The target was a protein-L-isoaspartate O-methyltransferase family protein from Rhizobiaceae: MTDLINVGSGDVVLEIGTGSGYQAAVLSPIATKVYSIEIIPDLGKRAAARLAEFRFDNVEVKVGDGYHGWPAHAPFDGIVVTAAASHIPPPLIEQLAKGGRMVVPVGGPFGTQVEKRGDGSITTRQLLPVSFVPLRGGRTR

The starting design was a three-helix minibinder of 65 residues: MDEELYRSLNFARMFILSAKKKGRPVSKLLEIYEYMAEELKESSSPEEIEIIEKALEKIREYVSQ

In silico complex, binder last:
Amino acid sequence: MTDLINVGSGDVVLEIGTGSGYQAAVLSPIATKVYSIEIIPDLGKRAAARLAEFRFDNVEVKVGDGYHGWPAHAPFDGIVVTAAASHIPPPLIEQLAKGGRMVVPVGGPFGTQVEKRGDGSITTRQLLPVSFVPLRGGRTR
Amino acid sequence: MDEELYRSLNFARMFILSAKKKGRPVSKLLEIYEYMAEELKESSSPEEIEIIEKALEKIREYVSQ
């Protein structure tokens, strides 16, 4: 089994699209720090409040446009993009650390994994449904 | 069914499997998984609830190994 973003206890992660905060909560016990950006103000505020209530103290939520990432805290060892995207945003590639991985919803229903190698080059891999537990998203109608 | 929550549940499951394989503690991730599974049931059909409950049984069994 291959880790989607290969994040461990020493790593800093960026999430684009906080939503209700569930993904950030999952990342919190795995990473040293989670930065999360939500473009919808009320949604971002509620997510931040929920994360604080459950004491996910290593998660910081910002309301804003995630296209440009969060340069002040770059580079990131892992990036998770959950918002719709037509392409891989170049600023996120730039902010990805060498050896880091990013998952973006580009190139199919399950998205693409991007890896930045030690020399700065980028490799991509299309994600497959067999990698997930099939509740609903792993079956076709 | 709440699609965001469903996706997050799947990610949580993958991290639990990875942590267990590496011999790392899974109790916090399992706690989060169980909470999200209960929340997902609130927007799920009876058939979907049965699937969620079976997934809960399987992950608990795996973790206890």

The site was largely hydrophobic. From the binder's first helix, Phe11 lay against target Leu4, Gln23 and Phe132, and Phe15 against target Val26, Leu27 and Ile30. The second helix covered target Pro29 and Phe56, and both helices met target Tyr22. All structures and effects on binding were computed, not measured.

Each candidate was made from the incumbent, the best design so far, and compared with it. Mutations were carried forward only when a candidate displaced the incumbent.

## Candidate 1

E4D+L9Y+F11I+R13K was predicted to be unfavorable for binding. No reliable pose emerged. Binder Glu4 had hydrogen-bonded to target Ser20, and Phe11 had rested against target Leu4 and Phe132. The smaller aspartate and isoleucine may have fallen short of these partners, although neither mutation was tested alone.

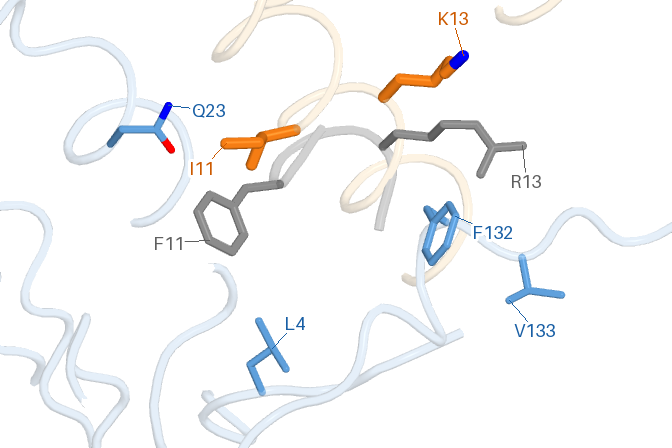
Binder F11I and R13K are shown with target Leu4, Gln23, Phe132 and Val133, with old side chains gray, new ones orange and target residues blue. Here and below, any dashes link polar atoms that lie close in one sampled model; the discussion ignores those that don't recur across predictions.

## Candidate 2

The L5D+F11K variant was predicted to bind far less strongly than the incumbent. Binder Leu5 had packed against target Tyr22, and Phe11 against target Leu4 and Phe132. The variant could not be placed with confidence, plausibly because burying charges on these surfaces would strip them of water without compensation.

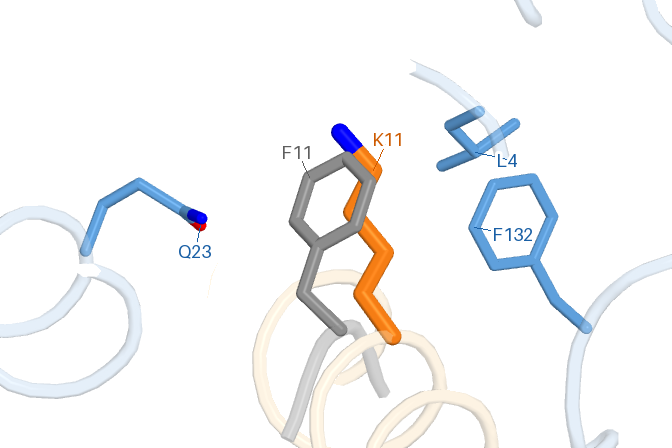
Binder F11K, laid onto the earlier design's pose, is shown with target Leu4, Gln23 and Phe132.

## Candidate 3

Per the model, E4D+F11R+F15Y+I51V probably lowered affinity for the target. The pose was uncertain. Both central phenylalanines became more polar, while the binder side chains that had reached target Ser20 and Leu135 were shortened. Any of these changes could have contributed.

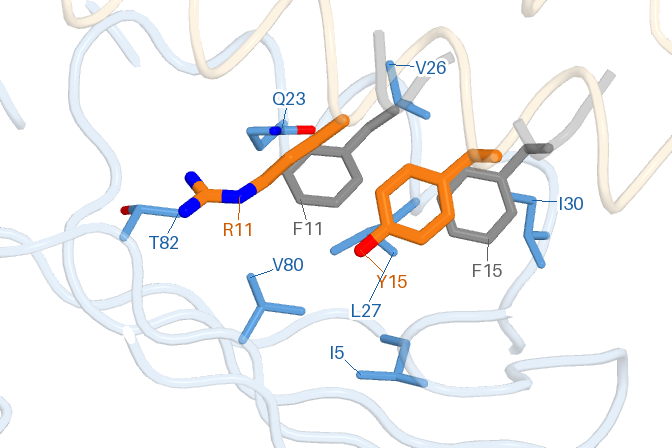
Binder F15Y and F11R are shown with target Gln23, Val26, Leu27, Ile30 and Val80.

## Candidate 4

Checked in silico, A12L+R13K looked like a large downgrade in binding. Binder Ala12 had sat directly against target Val26, whereas Arg13 had no steady partner. Leucine may have been too bulky for that close approach, but there was no dependable pose to confirm it.

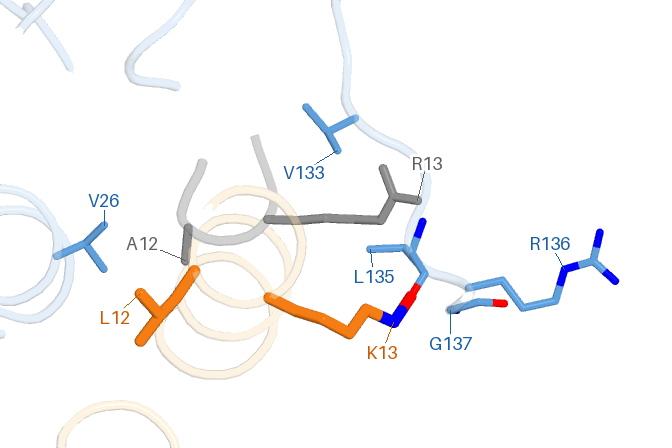
Binder A12L and R13K are shown with target Val26, Val133, Leu135 and Arg136.

## Candidate 5

Given L5V+S8I+L29I+M36L, predicted binding dropped. Binder Leu5, Ser8 and Met36 had surrounded target Tyr22, and Leu29 had met target Pro29 and Ile30. No convincing arrangement replaced these contacts. Valine and isoleucine branch near the backbone and may have fitted these helical positions poorly.

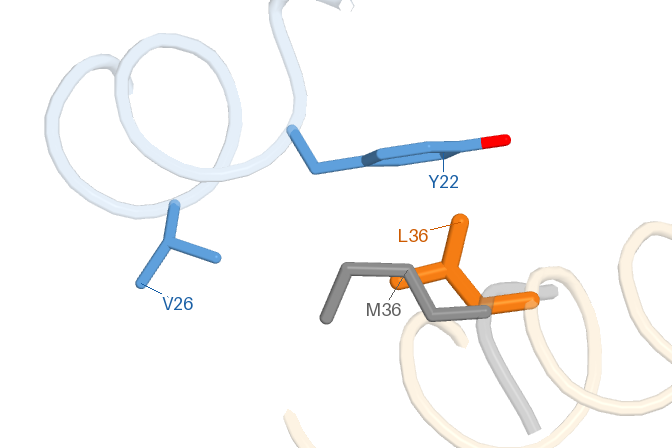
Binder M36L, laid onto the earlier design's pose, is shown with target Tyr22 and Val26.

## Candidate 6

The S8F+N10Q+F11D+R24S mutant was expected to bind far less avidly than the incumbent. Its placement was unresolved. Aspartate brought a charge where binder Phe11 had met target Leu4 and Phe132, and phenylalanine added bulk where Ser8 had met target Tyr22. Either could have disrupted packing; the other two positions had made little or no contact.

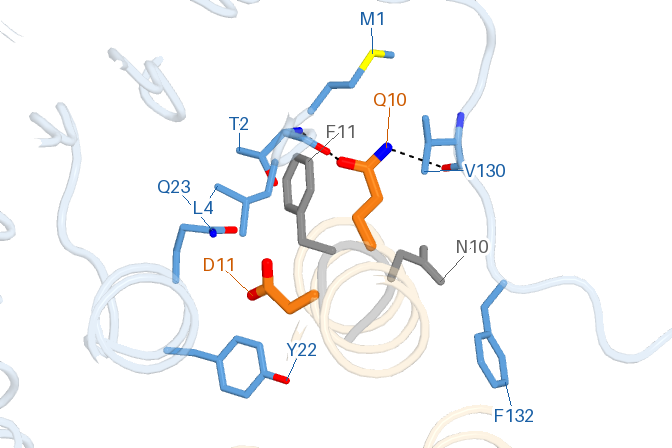
Binder F11D and N10Q are shown with target Leu4, Tyr22, Gln23 and Phe132.

## Candidate 7

L5R+K21G+Y35H+E39P was computed to be highly unfavorable for binding. The binder residues that had packed against target Tyr22 and Phe54, Leu5 and Tyr35, became more polar, and no trustworthy pose remained. Glycine and proline may also have destabilized the first and second helices, respectively.

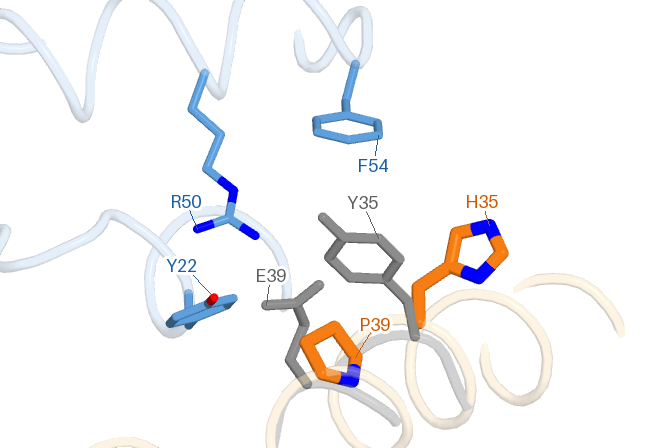
Binder Y35H and E39P, laid onto the earlier design's pose, are shown with target Tyr22, Arg50 and Phe54.

## Candidate 8

The E4N+F11Y+E39D variant was predicted to bind more strongly than the incumbent, and displaced it. The pose shifted. Binder Tyr11 kept target Leu4 but exchanged Gln23 and Phe132 for Val80, Thr82 and Val103. Binder Asp39 hydrogen-bonded to target Tyr22, which the glutamate had only grazed, and Arg7 engaged target Thr82 and Pro105.

These gains apparently outweighed the losses, which included the bonds from binder position 4 to target Ser20. Unlike earlier replacements at position 11, tyrosine preserved the aromatic ring, though its own contribution was not isolated.

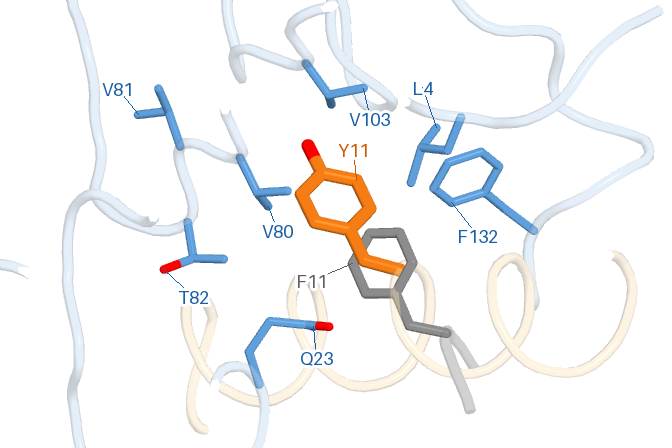
Binder F11Y is shown with target Leu4, Gln23, Val80, Thr82, Val103 and Phe132.

## Candidate 9

Per the model, K21R+Y35M probably boosted affinity, and both mutations were carried forward. Binder Lys21 had lacked a steady partner, but Arg21 formed a salt bridge with target Asp3 and a hydrogen bond to the backbone of target Met1. Binder Met35 packed against target Tyr22, which Tyr35 had scarcely reached. Arginine's broad charged group and methionine's flexibility may both have helped.

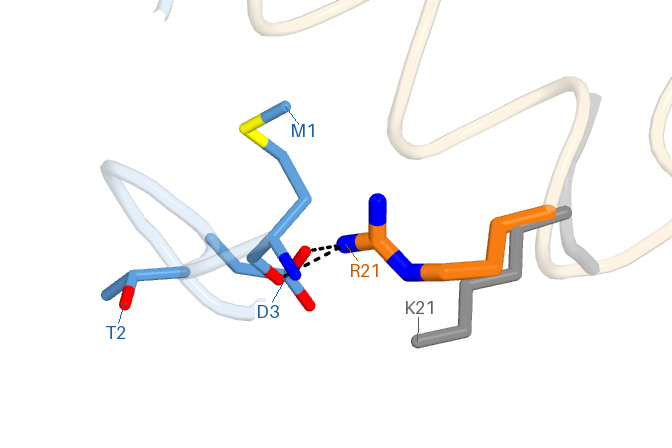
Binder K21R is shown with target Met1, Thr2 and Asp3.

## Candidate 10

In silico, N10V+L17M+L29M+K58N looked like an upgrade in binding, and it became the incumbent. Binder Val10 gave up asparagine's hydrogen bond to the backbone of target Val133 and lay against target Phe110 and Phe132, suitable neighbors for a nonpolar side chain. Binder Met29 kept leucine's partners, while Met17 and Asn58 had no steady ones.

Elsewhere, binder Tyr11, Lys22 and Arg24 gained hydrogen bonds to the target backbone at Phe110, Val7 and Ile30, respectively, as contacts with target Leu135 were lost. The benefit may therefore have been spread across the interface.

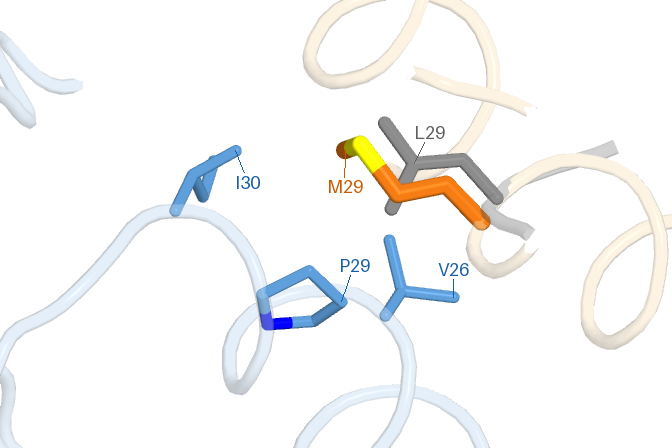
Binder L29M is shown with target Val26, Pro29 and Ile30.

## Candidate 11

With R24M+M36A+D39E+Y62R, modelled binding fell. Binder Met24 still touched target Ile30 but could not supply arginine's hydrogen bond, and Ala36 offered target Tyr22 less surface than methionine had. Binder Glu39 gained a bond to target Ser20 and a salt bridge with target Arg50, apparently too little to compensate. Binder position 62 stayed out of the interface.

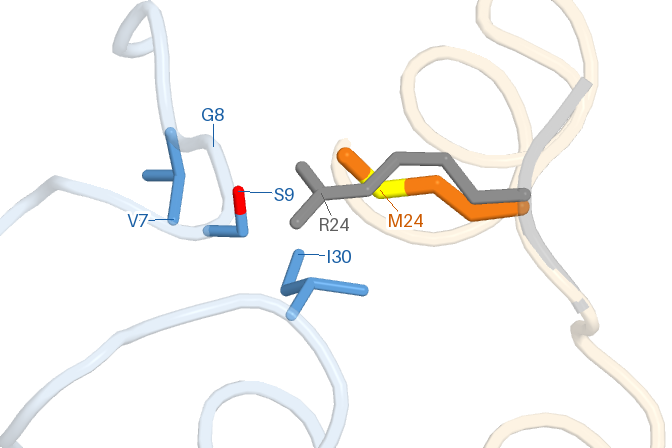
Binder R24M is shown with target Val7, Gly8, Ser9 and Ile30.

## Candidate 12

The S8Q+K28I+K54R mutant was expected to bind about as well as the incumbent, which was retained. Binder Gln8 kept its backbone hydrogen bond to target Gln23 and added contact with target Thr82, while Ile28 met target Phe56 as lysine had. Binder Arg54 had no steady partner, and Phe15 lost target Val80. Gains and losses may have cancelled.

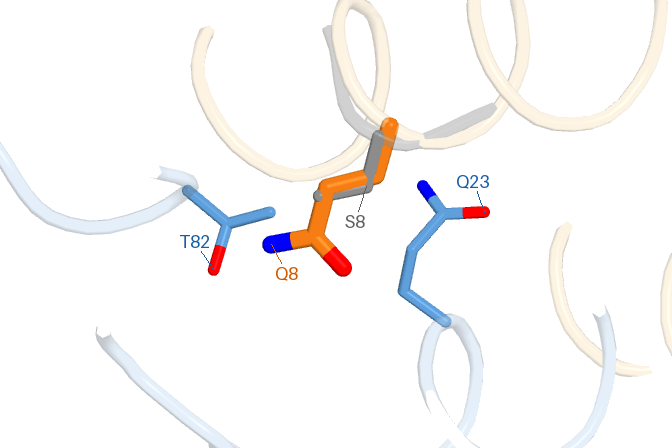
Binder S8Q is shown with target Gln23 and Thr82.

## Candidate 13

L5M+R13N+A19M+R21K was predicted to be unfavorable for binding. Binder Met5 lost target Tyr22, Asn13 lost the bond to the backbone of target Phe132, and Lys21 lost the salt bridge to target Asp3, suggesting that charge alone was insufficient there. Binder Met19 reached target Ile30, but Arg24 no longer hydrogen-bonded to that residue.

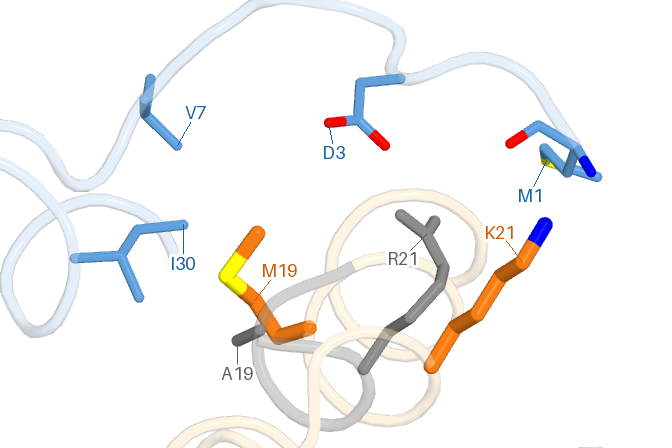
Binder R21K and A19M are shown with target Met1, Asp3, Val7 and Ile30.

## Candidate 14

According to the model, R7E+K28L+M36G probably lowered affinity greatly. Binder Glu7 lost arginine's packing against target Pro105, and Gly36 hardly reached target Tyr22, although Leu28 kept target Phe56. Binder Val10 and Tyr11 also lost their contacts with target Phe110. Glycine may have added to the cost by loosening the second helix.

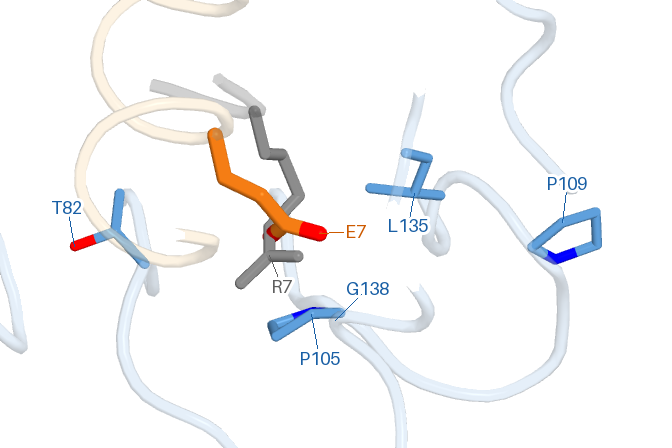
Binder R7E is shown with target Thr82, Pro105 and Pro109.

## Candidate 15

Examined in silico, M14F+R21M+K28A+Q65M appeared to weaken binding severely. Binder Met14 had spanned target Met1, Leu4 and Phe132, whereas the more rigid phenylalanine met only Leu4. Uncharged binder Met21 could not pair with target Asp3, and Ala28 fell short of target Phe56. These losses probably acted together, while binder position 65 had no steady contact in either form.

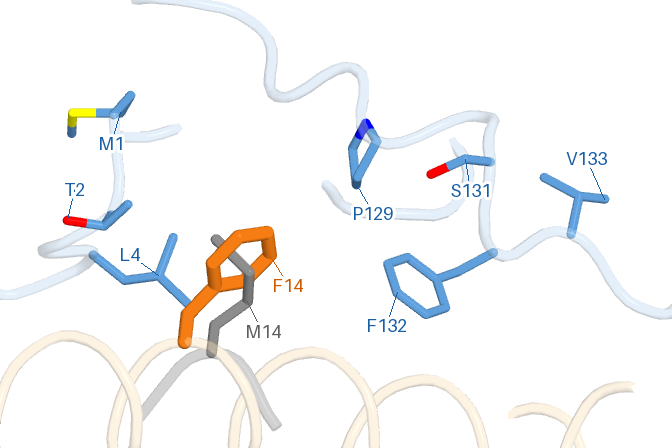
Binder M14F is shown with target Met1, Thr2, Leu4 and Phe132.

## Candidate 16

Given L5M+R7K+Y11H, predicted binding dropped sharply. Binder His11 kept the hydrogen bond to the backbone of target Phe110 but lost target Val80, perhaps because its smaller, more polar ring filled the space poorly. Binder Met5 again lost target Tyr22, and Lys7 traded target Pro105 for Pro109 and Phe110, so the histidine could not be singled out.

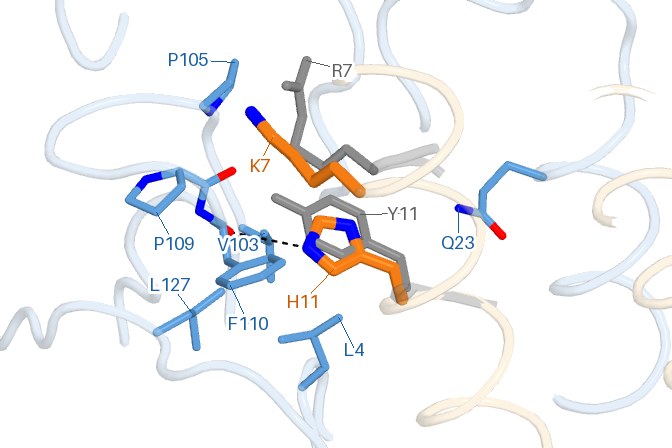
Binder Y11H and R7K are shown with target Leu4, Val103, Pro105, Pro109 and Phe110.

## Candidate 17

The V10S+Y11F+I32V+M36F mutant was expected to bind far less avidly than the incumbent. The pose shifted. Binder Ser10 lost target Phe110 and Phe132, Val32 lost target Tyr22, and Phe11, lacking a hydroxyl, lost the bond to the target backbone. Binder Phe11 and Phe36 both touched more of the target than their predecessors, so broader contact alone apparently did not offset the losses.

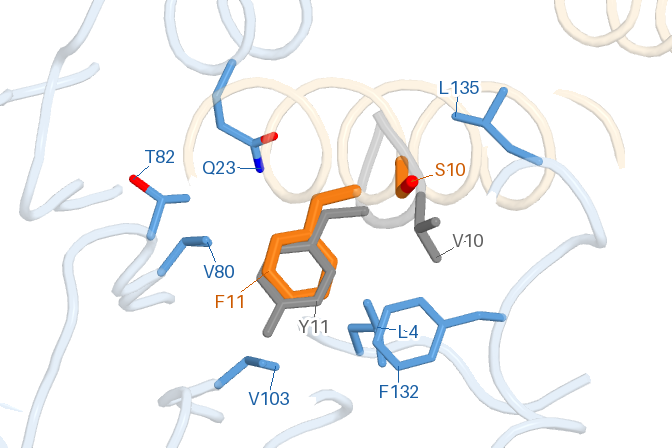
Binder Y11F and V10S are shown with target Leu4, Val80, Thr82, Val103, Phe132 and Leu135.

## The resulting design

Candidate 10 was the best overall, with a confidently modelled interface and far better predicted binding than the starting design. It carried E4N+N10V+F11Y+L17M+K21R+L29M+Y35M+E39D+K58N.

Its sequence was: MDENLYRSLVYARMFIMSAKRKGRPVSKMLEIYEMMAEDLKESSSPEEIEIIEKALENIREYVSQ

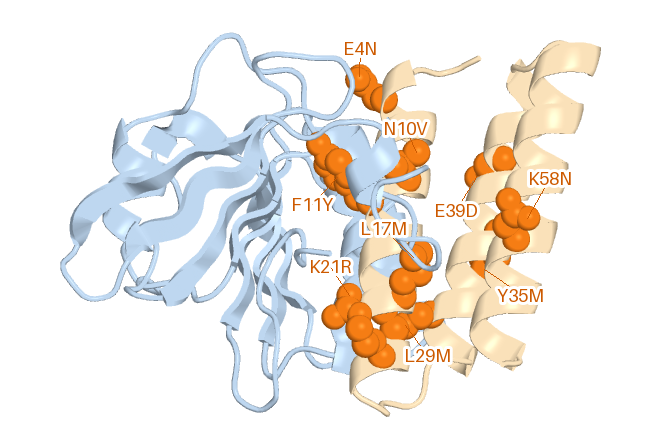
The final complex is shown with the target pale blue, the binder pale orange and side chains that differ from the start as orange spheres.

The predictions favored a hydrophobic center, although mutations always came in groups and each positional preference remained an inference. Binder position 11 was best served by tyrosine, which packed against target Leu4, Val80 and Val103 while bonding to the backbone of Phe110. Around it lay the binder's nonpolar Val10, Met14 and Phe15, with small Ala12 against target Val26. Binder Met29 and Ile32 covered the target helix around Val26, and Leu5, Met35 and Met36 enclosed target Tyr22.

At the edges, the predictions favored binder Arg21 and Lys22 opposite target Asp3, Arg13 and Arg24 bonding to the target backbone, Arg7 against target Pro105, and an acidic residue at position 39 bonding to target Tyr22. They disfavored designs with charged or smaller side chains at binder position 11, added bulk at 12 or 14, replacements for Leu5 or Met36, or glycine and proline within the helices.